The target was a CHAP domain-containing protein from Cytophagales.

Target sequence: MLKAENRVHHVREKTNRNDHPRITLYNARKWLRPNSPYCGTSVAWAIKQAGWLLDVDYPPIARNWVLKKKHIVWSREAGPIGGQPRRNDVVVFRSYVNGTTYWHVGLLEDWQEGSIYCKTVEGNTSDRGVLGIKKPTGKEGVYDEKIRNKKDVYCVVRPYAG

Starting binder: MRLRSEEDREEVRELAEEYVNLFAGGDKSPFEALVKAFAELAERVLRGDEASPEEIARRVLEAHRDELGGFDLEPVFEAFVAFVRNARELLNR

Here is the predicted structure of the unmutated complex.
């Protein structure tokens, strides 16, 4: 879903101010300003394009993806819940930078049980940690093949309705 | 009446900051109005205001309407409603 968006549209921002024209599409013009953060809206947009029914109340907010406990399929404390994380599950990240908490979401491409890493496709992220990029530039956009340390994963959710 | 721990207050404050950041983008001039409005929404949720999310959102929007005049108020209202709904969910999980 979002992997195809990267391959076709190659969304790369010039200013890192969320100003690429495709971001307006993700942010659904009426709901948000065109230049709003788009990690949640890009994932929600991709799910909608695939014809899947998303059960997240107000998905622009990354924190909201974890509010319904029934969707959690993995957490750091519990490990897997009813099976392993899989492709197209949603990975929720939580990090602290200079005393500020940051929340972020992405789509899971690969989750190997024995690895400390997982692989994602994400919007509103940089080229850092992208497989095959030797000299990252910090340019933000939509990237697949993103290698993430599982220590940064808050939980994995399967937020689809029926 | 439900007592709210310091952890509860911090979680609601963090959620409010996330909503503010959605609308502020890189433009700092509306930031203060959004901070004030979402702070009032957060306080109402934390003290257990039982009015509907829509009623709370309407009251807060009207209280800050002049300061928010640079925004399209329809998406702001919807975000206020969503914030109240989701902050309540966060506190009750």
């Amino acid at each position: 879903m979002l992997k195809a968006e990267n391959r076709v549209h190659h969304v790369r921002e010039k200013t890192n101010r969320n100003d690429h024209p495709r971001i307006t599409l993700y942010n659904a013009r009426k709901w948000l300003r065109p230049n709003s953060p788009y990690c949640g809206t890009s994932v929600a947009w991709a799910i909608k394009q695939a014809g899947w029914l998303l059960d997240v109340d107000y998905p622009p907010i990354a924190r909201n993806w974890v509010l319904k406990k029934k969707h959690i399929v993995w957490s750091r404390e519990a490990g897997p819940i009813g099976g392993q994380p899989r492709r197209n599950d949603v990975v929720v990240f939580r990090s602290y930078v200079n005393g500020t908490t940051y929340w972020h979401v992405g789509l899971l491409e690969d989750w190997q049980e024995g690895s400390i890493y997982c692989k994602t496709v994400e919007g509103n992220t940089s080229d850092r940690g992208v497989l095959g990029i030797k000299k990252p530039t910090g340019k933000e956009g939509v990237y697949d093949e993103k290698i993430r340390n599982k220590k940064d994963v808050y939980c994995v959710v399967r937020p689809y309705a029926g | 009446m439900r007592l709210r721990s310091e952890e509860d207050r911090e979680e609601v404050r963090e959620l409010a900051e996330e909503y503010v950041n959605l609308f502020a983008g890189g433009d700092k001039s509306p930031f203060e109005a959004l901070v004030k409005a979402f702070a009032e929404l957060a306080e109402r949720v934390l003290r257990g205001d039982e009015a509907s999310p829509e009623e709370i959102a309407r009251r807060v929007l009207e209280a800050h309407r002049d300061e928010l005049g640079g925004f399209d108020l329809e998406p702001v209202f919807e975000a206020f409603v969503a914030f109240v709904r989701n902050a309540r969910e966060l506190l009750n999980r």

All structures and outcomes described here were computed, and none has been tested in the laboratory.

The first design carried E14F+Y19M+F23L, and computed binding went down sharply from that of its parent, the starting binder. In the parent's first helix, Y19 lay against target Y58 and I61 and hydrogen-bonded to N64. Binder F23 bonded to target R33 through its backbone, while E14 only grazed target T101. The variant had no reliable placement on the target. Losing the tyrosine's ring and hydroxyl was a plausible cause, though inseparable from the other substitutions.

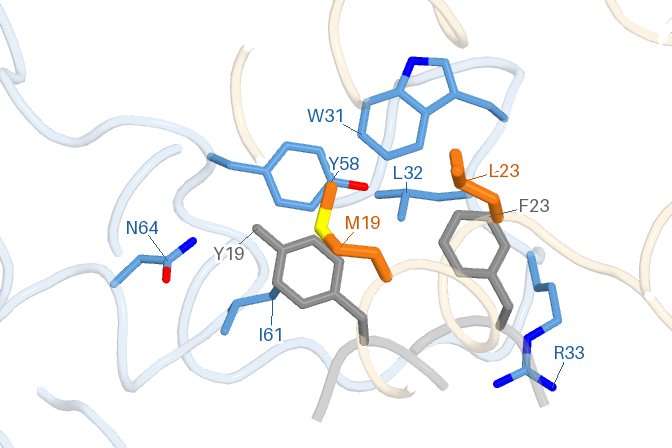
Y19M and F23L near target R33, Y58, I61 and N64, with old side chains in gray, new ones in orange and target residues in blue. The close-ups each come from a single predicted structure, whose polar contacts are dashed; the text counts only contacts that most of the models share.

With L22V+D27H+F71Y, computed binding went down. Binder L22, also in the first helix, nestled among target L32, Y58, P60 and I61. Valine kept the backbone hydrogen bond to target S36 but no longer reached Y58 or P60, suggesting that it was too short for this hydrophobic patch. The binder's loop residues H27 and Y71 met target R33 much as their predecessors had.

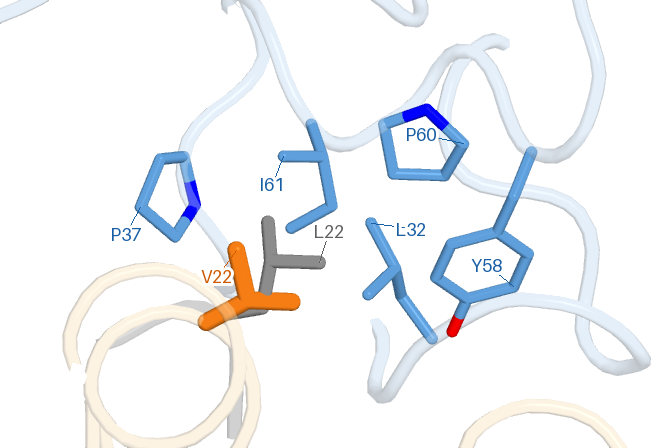
L22V among target L32, Y58, P60 and I61.

E14H+F23I+D27M also lowered computed binding. Binder M27 settled against target R33, but I23 lacked the backbone hydrogen bond that F23 had made to that arginine. H14 found no lasting partner, and binder L15 came away from target R63. Since a backbone bond and an unchanged residue were both affected, the first helix may have shifted.

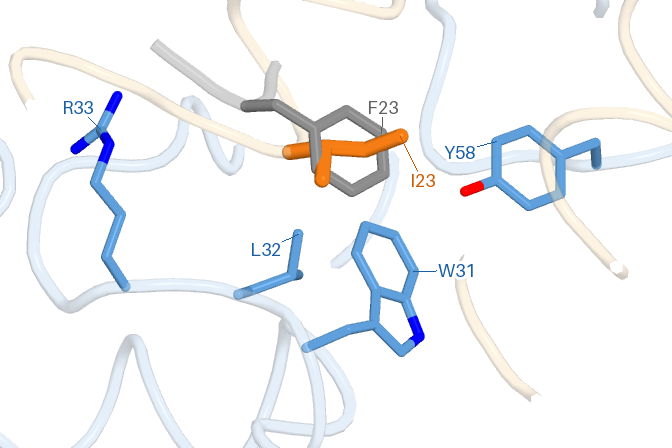
F23I beside target W31, L32, R33 and Y58.

The next design, N86R+R93D, sent computed binding far down. In the parent's fourth helix, N86 fitted among target D57, N64 and L67 and hydrogen-bonded to the D57 backbone. The binder's terminal R93 sat near the like charge of target R63. Aspartate should have eased that repulsion, so crowding by the long arginine at 86 seemed the likelier problem, although no dependable complex emerged to show it.

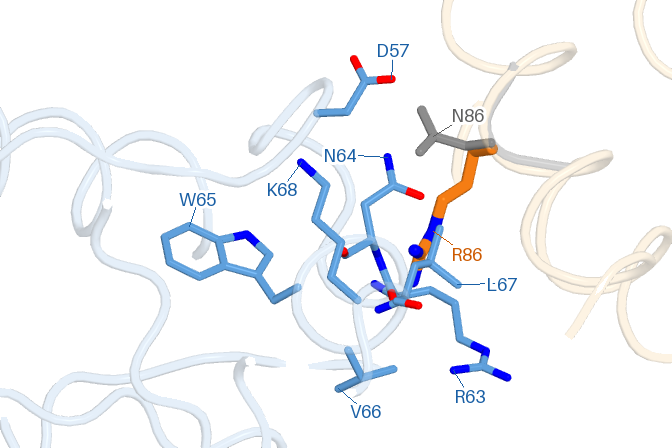
N86R laid onto the parent's pose, near target D57, N64 and L67.

For Y19L+L22Y+F71E, computed binding fell steeply. Binder Y19 and L22 had together covered target Y58 and I61, while F71 rested on target R33. The variant's position was too uncertain for new contacts to be read. Leucine at 19 could not supply the hydrogen bond to target N64, and tyrosine at 22 may have been too bulky for the space that leucine had filled.

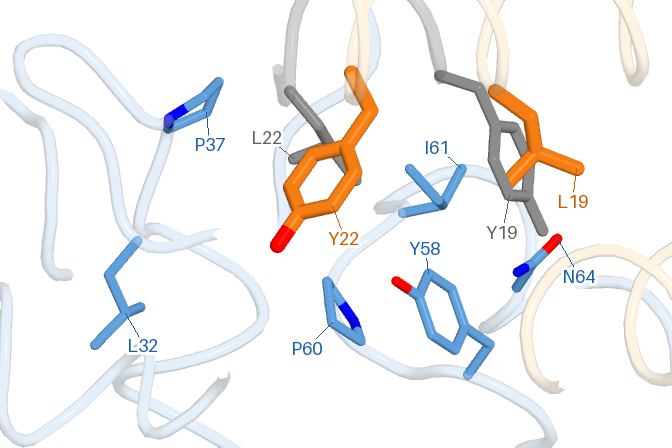
L22Y and Y19L with target L32, Y58, P60, I61 and N64.

E89R+N92D+R93N raised computed binding, and this design became the parent. At the binder's C terminus, N93 hydrogen-bonded to the backbone of target L67 and lay against K69, whereas R93 had placed a positive charge near target R63. Binder R89 kept the contact with target L67 and extended to K68, despite their like charges. Position 92 had no steady partner before or after. Exchanging a repulsion for a hydrogen bond probably helped, but no substitution was tested alone.

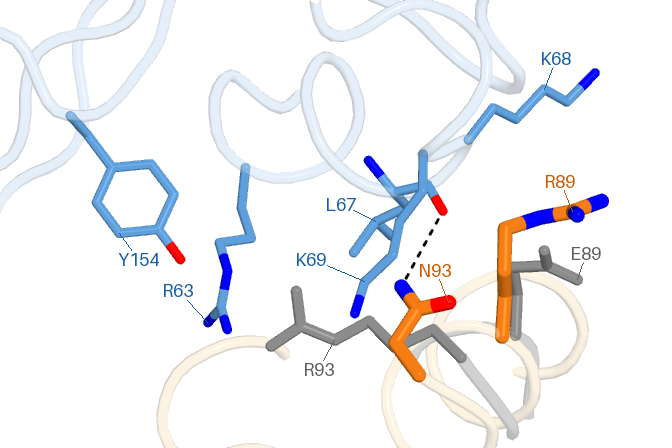
R93N and E89R near target R63, L67, K68 and K69.

When L15M+P75A was added, computed binding went up again, and both substitutions were carried forward. Binder M15 lay against target R63 as leucine had, and A75 took over proline's contact with target W31. The differences appeared elsewhere: binder E14 and E18 gained salt bridges to target R63, with E18 leaving W103 to lie along the arginine. Flexible methionine may have let these glutamates close in, or alanine may have altered how the fourth helix sat.

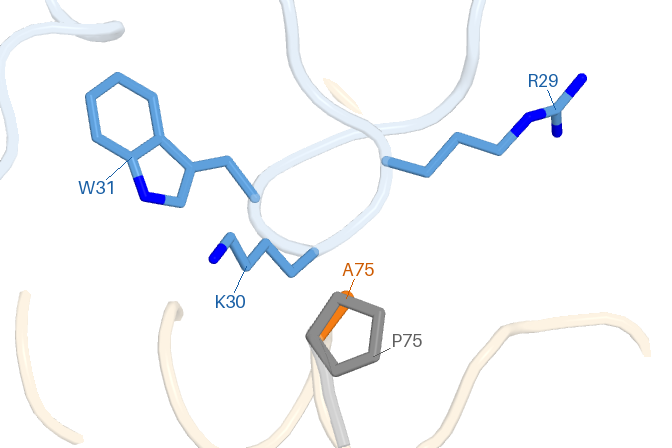
P75A beside target R29, K30 and W31.

Against this new parent, E14H+D27N+F71K brought computed binding down sharply. Binder E14 had formed a salt bridge with target R63 and a hydrogen bond with T101, whereas histidine merely brushed R63. Target R33 had been held by binder F71 and, in this parent, by a salt bridge from D27. Neutral N27 scarcely reached it, and K71 made no stable contact. The design apparently loosened its hold on both arginines at once.

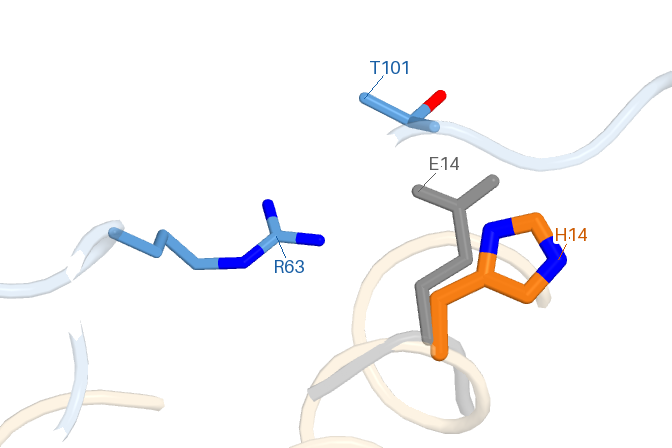
E14H with target R63 and T101.

E11W+F23H+D27Q produced a large drop in computed binding. Binder W11 lay against target R94 and W103 in place of glutamate's salt bridge to R63, and Q27 gave up the salt bridge to target R33. H23 gained hydrogen bonds to target Y58 and the W31 backbone, but binder A79 lost its packing against Y58, as did M15 and E18 against target R63. The new contacts seemed a poor exchange for the charge pairs and the fit around them.

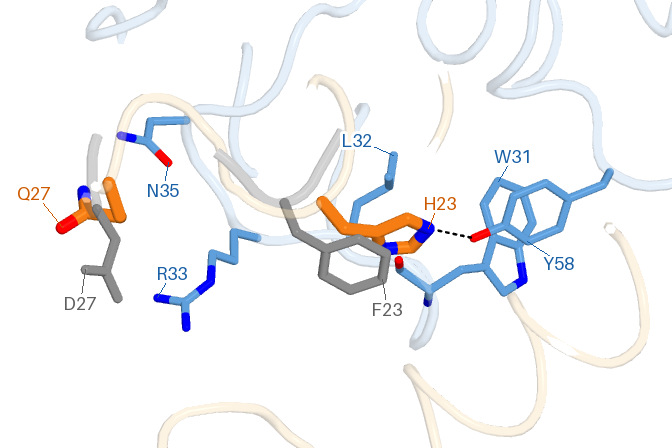
F23H and D27Q near target W31, R33, N35 and Y58.

Computed binding went far down with E11D+D27S. Binder D11 still formed a salt bridge with target R63, but M15 lost its contact with that arginine and E18 its salt bridge. Binder S27, small and uncharged, no longer engaged target R33. The shorter acid at 11 may have disturbed the arrangement around R63, though the loss at R33 could equally have been responsible.

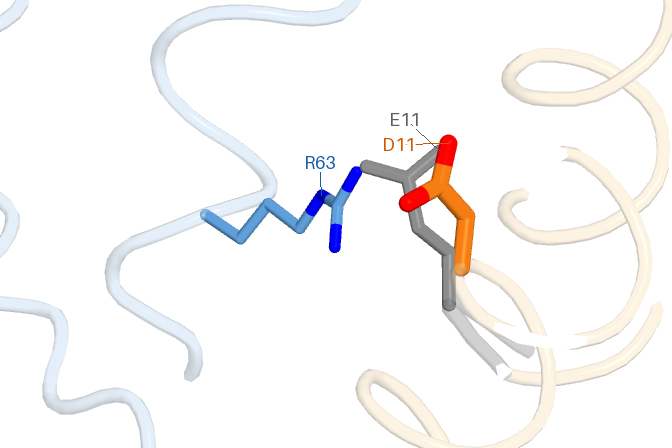
E11D beside target R63.

The design A79D+N93Q lowered computed binding greatly. Binder A79 had rested against target Y58. Aspartate there added a salt bridge to target R29 and hydrogen bonds to W31 and Y58, yet binder D27 and F71 both parted from target R33. The longer Q93 lost the hydrogen bond to target L67 and only skimmed K69. Stripping water from a carboxylate beside aromatic rings is costly, which may have offset its new bonds.

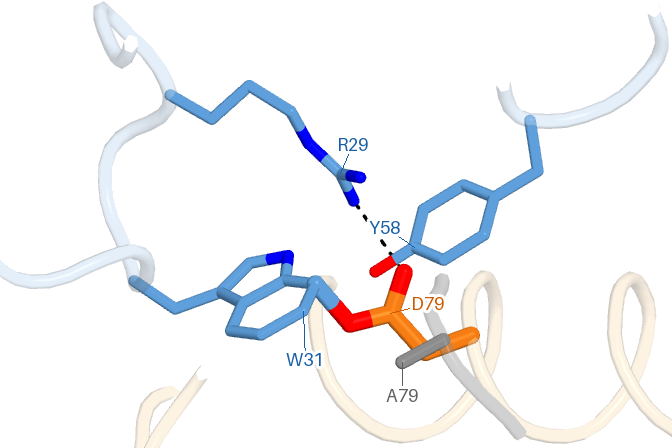
A79D among target R29, W31 and Y58.

With E14Y+L90F+N93D, computed binding declined. Binder Y14 retained only a glancing contact with target R63, and D93 lost the hydrogen bond to the target's L67 backbone without pairing with nearby K69. F90 lay on L67 as leucine had. Farther away, binder D27 let go of target R33. The lost polar contacts offered a readier explanation than the larger side chain at 90.

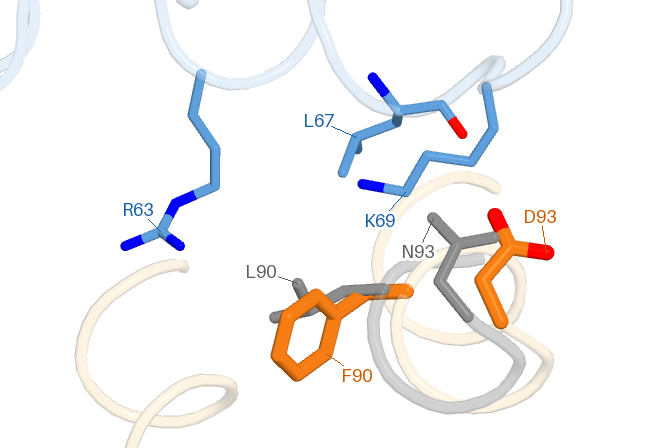
N93D and L90F near target R63, L67 and K69.

E11A+L22A+R85A cut computed binding severely. In the parent, E11 and R85 formed salt bridges with target R63 and D57 respectively, and L22 filled the patch around target L32 and I61. A methyl group could neither pair with a charge nor span that patch, and the variant could not be placed with any certainty. How much each truncation cost remained unresolved.

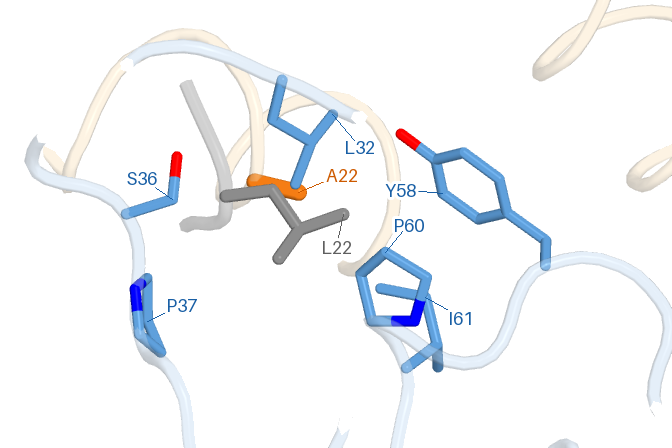
L22A with target L32, S36, Y58, P60 and I61.

After E18D+D27S+R89E, computed binding was much lower. The shorter binder D18 touched target I61 instead of pairing with R63, and binder E11 lost its bridge to R63 too. S27 again left target R33. In this parent R89 also formed a salt bridge with target D57, whereas glutamate kept only the L67 contact. Reach and charge both appeared to matter, since salt bridges vanished across the interface.

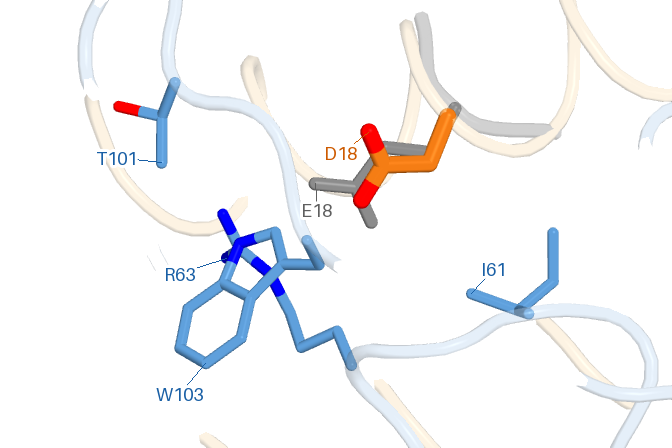
E18D near target I61, R63, T101 and W103.

M15L+R89S drove computed binding steeply down. Binder S89 lost target D57 and K68 and hardly reached L67. The restored L15 still touched target R63, but binder E18 no longer lay along that arginine or paired with it. This mirrored the gain seen when methionine arrived and suggested that M15 helped position E18, although the losses at 89 could also explain the fall.

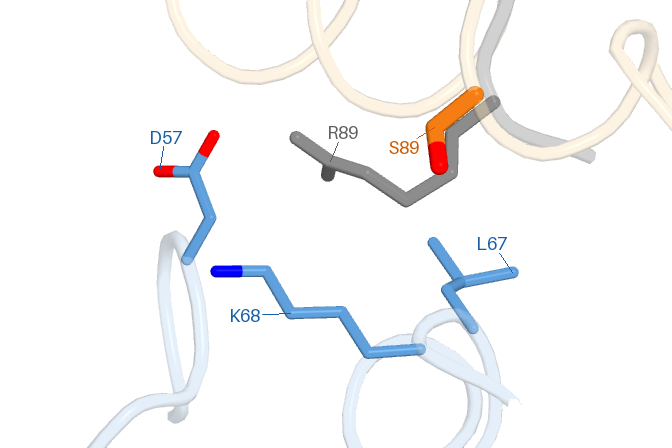
R89S beside target D57, L67 and K68.

With Y19F+N86Y, computed binding went down by a wide margin. Binder Y19 and N86 had approached target N64 from different helices. Phenylalanine kept the ring at 19 but lacked the hydrogen-bonding hydroxyl, while tyrosine at 86 put a large ring where a small amide had bonded to the target's D57 backbone. No trustworthy arrangement was found, and either lost bonds or crowding could have been the cause.

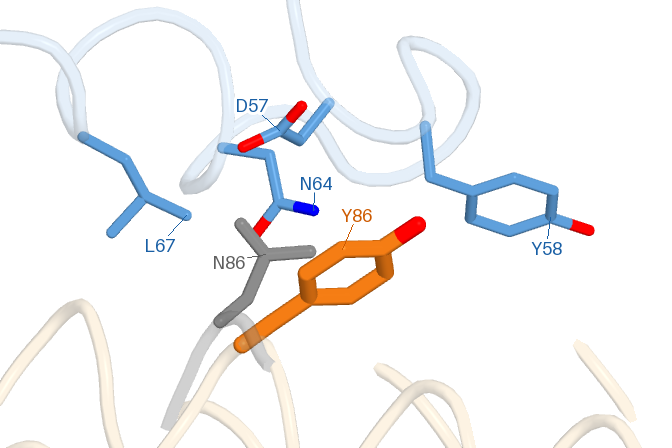
N86Y among target D57, Y58, N64 and L67.

The best design overall therefore carried L15M+P75A+E89R+N92D+R93N. Its computed binding was far above that of the starting binder, and its interface was predicted with confidence.

Final binder: MRLRSEEDREEVREMAEEYVNLFAGGDKSPFEALVKAFAELAERVLRGDEASPEEIARRVLEAHRDELGGFDLEAVFEAFVAFVRNARRLLDN

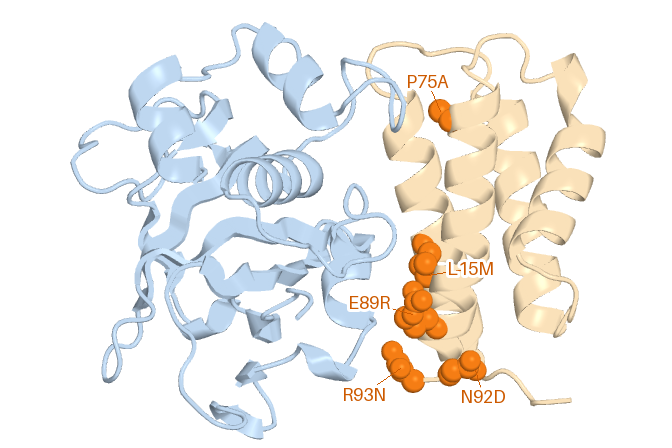
The whole final complex, with the target in pale blue, the binder in pale orange and the side chains that differ from the start as orange spheres.

Taken together, the predictions favored a closely fitted hydrophobic center bordered by charge pairs, with the caveat that every substitution was judged in combination. At the center, binder Y19 and L22 covered target Y58 and I61, small alanines at 79 and 82 lay against Y58, and the compact amide of N86 bonded to the target's D57 backbone. Around it, the target's arginines were best met by acids with a nonpolar neighbor: binder E11, E14 and E18 with M15 at target R63, and binder D27 with F71 at target R33. Toward the binder's C terminus, the predictions favored arginines at 85 and 89 for target D57, leucine at 90 against target L67, and asparagine at 93 for the L67 backbone. They disfavored designs that shortened or neutralized those acids, replaced Y19, resized L22, put bulk at 86 or placed a charge at 79, even when new contacts formed in return.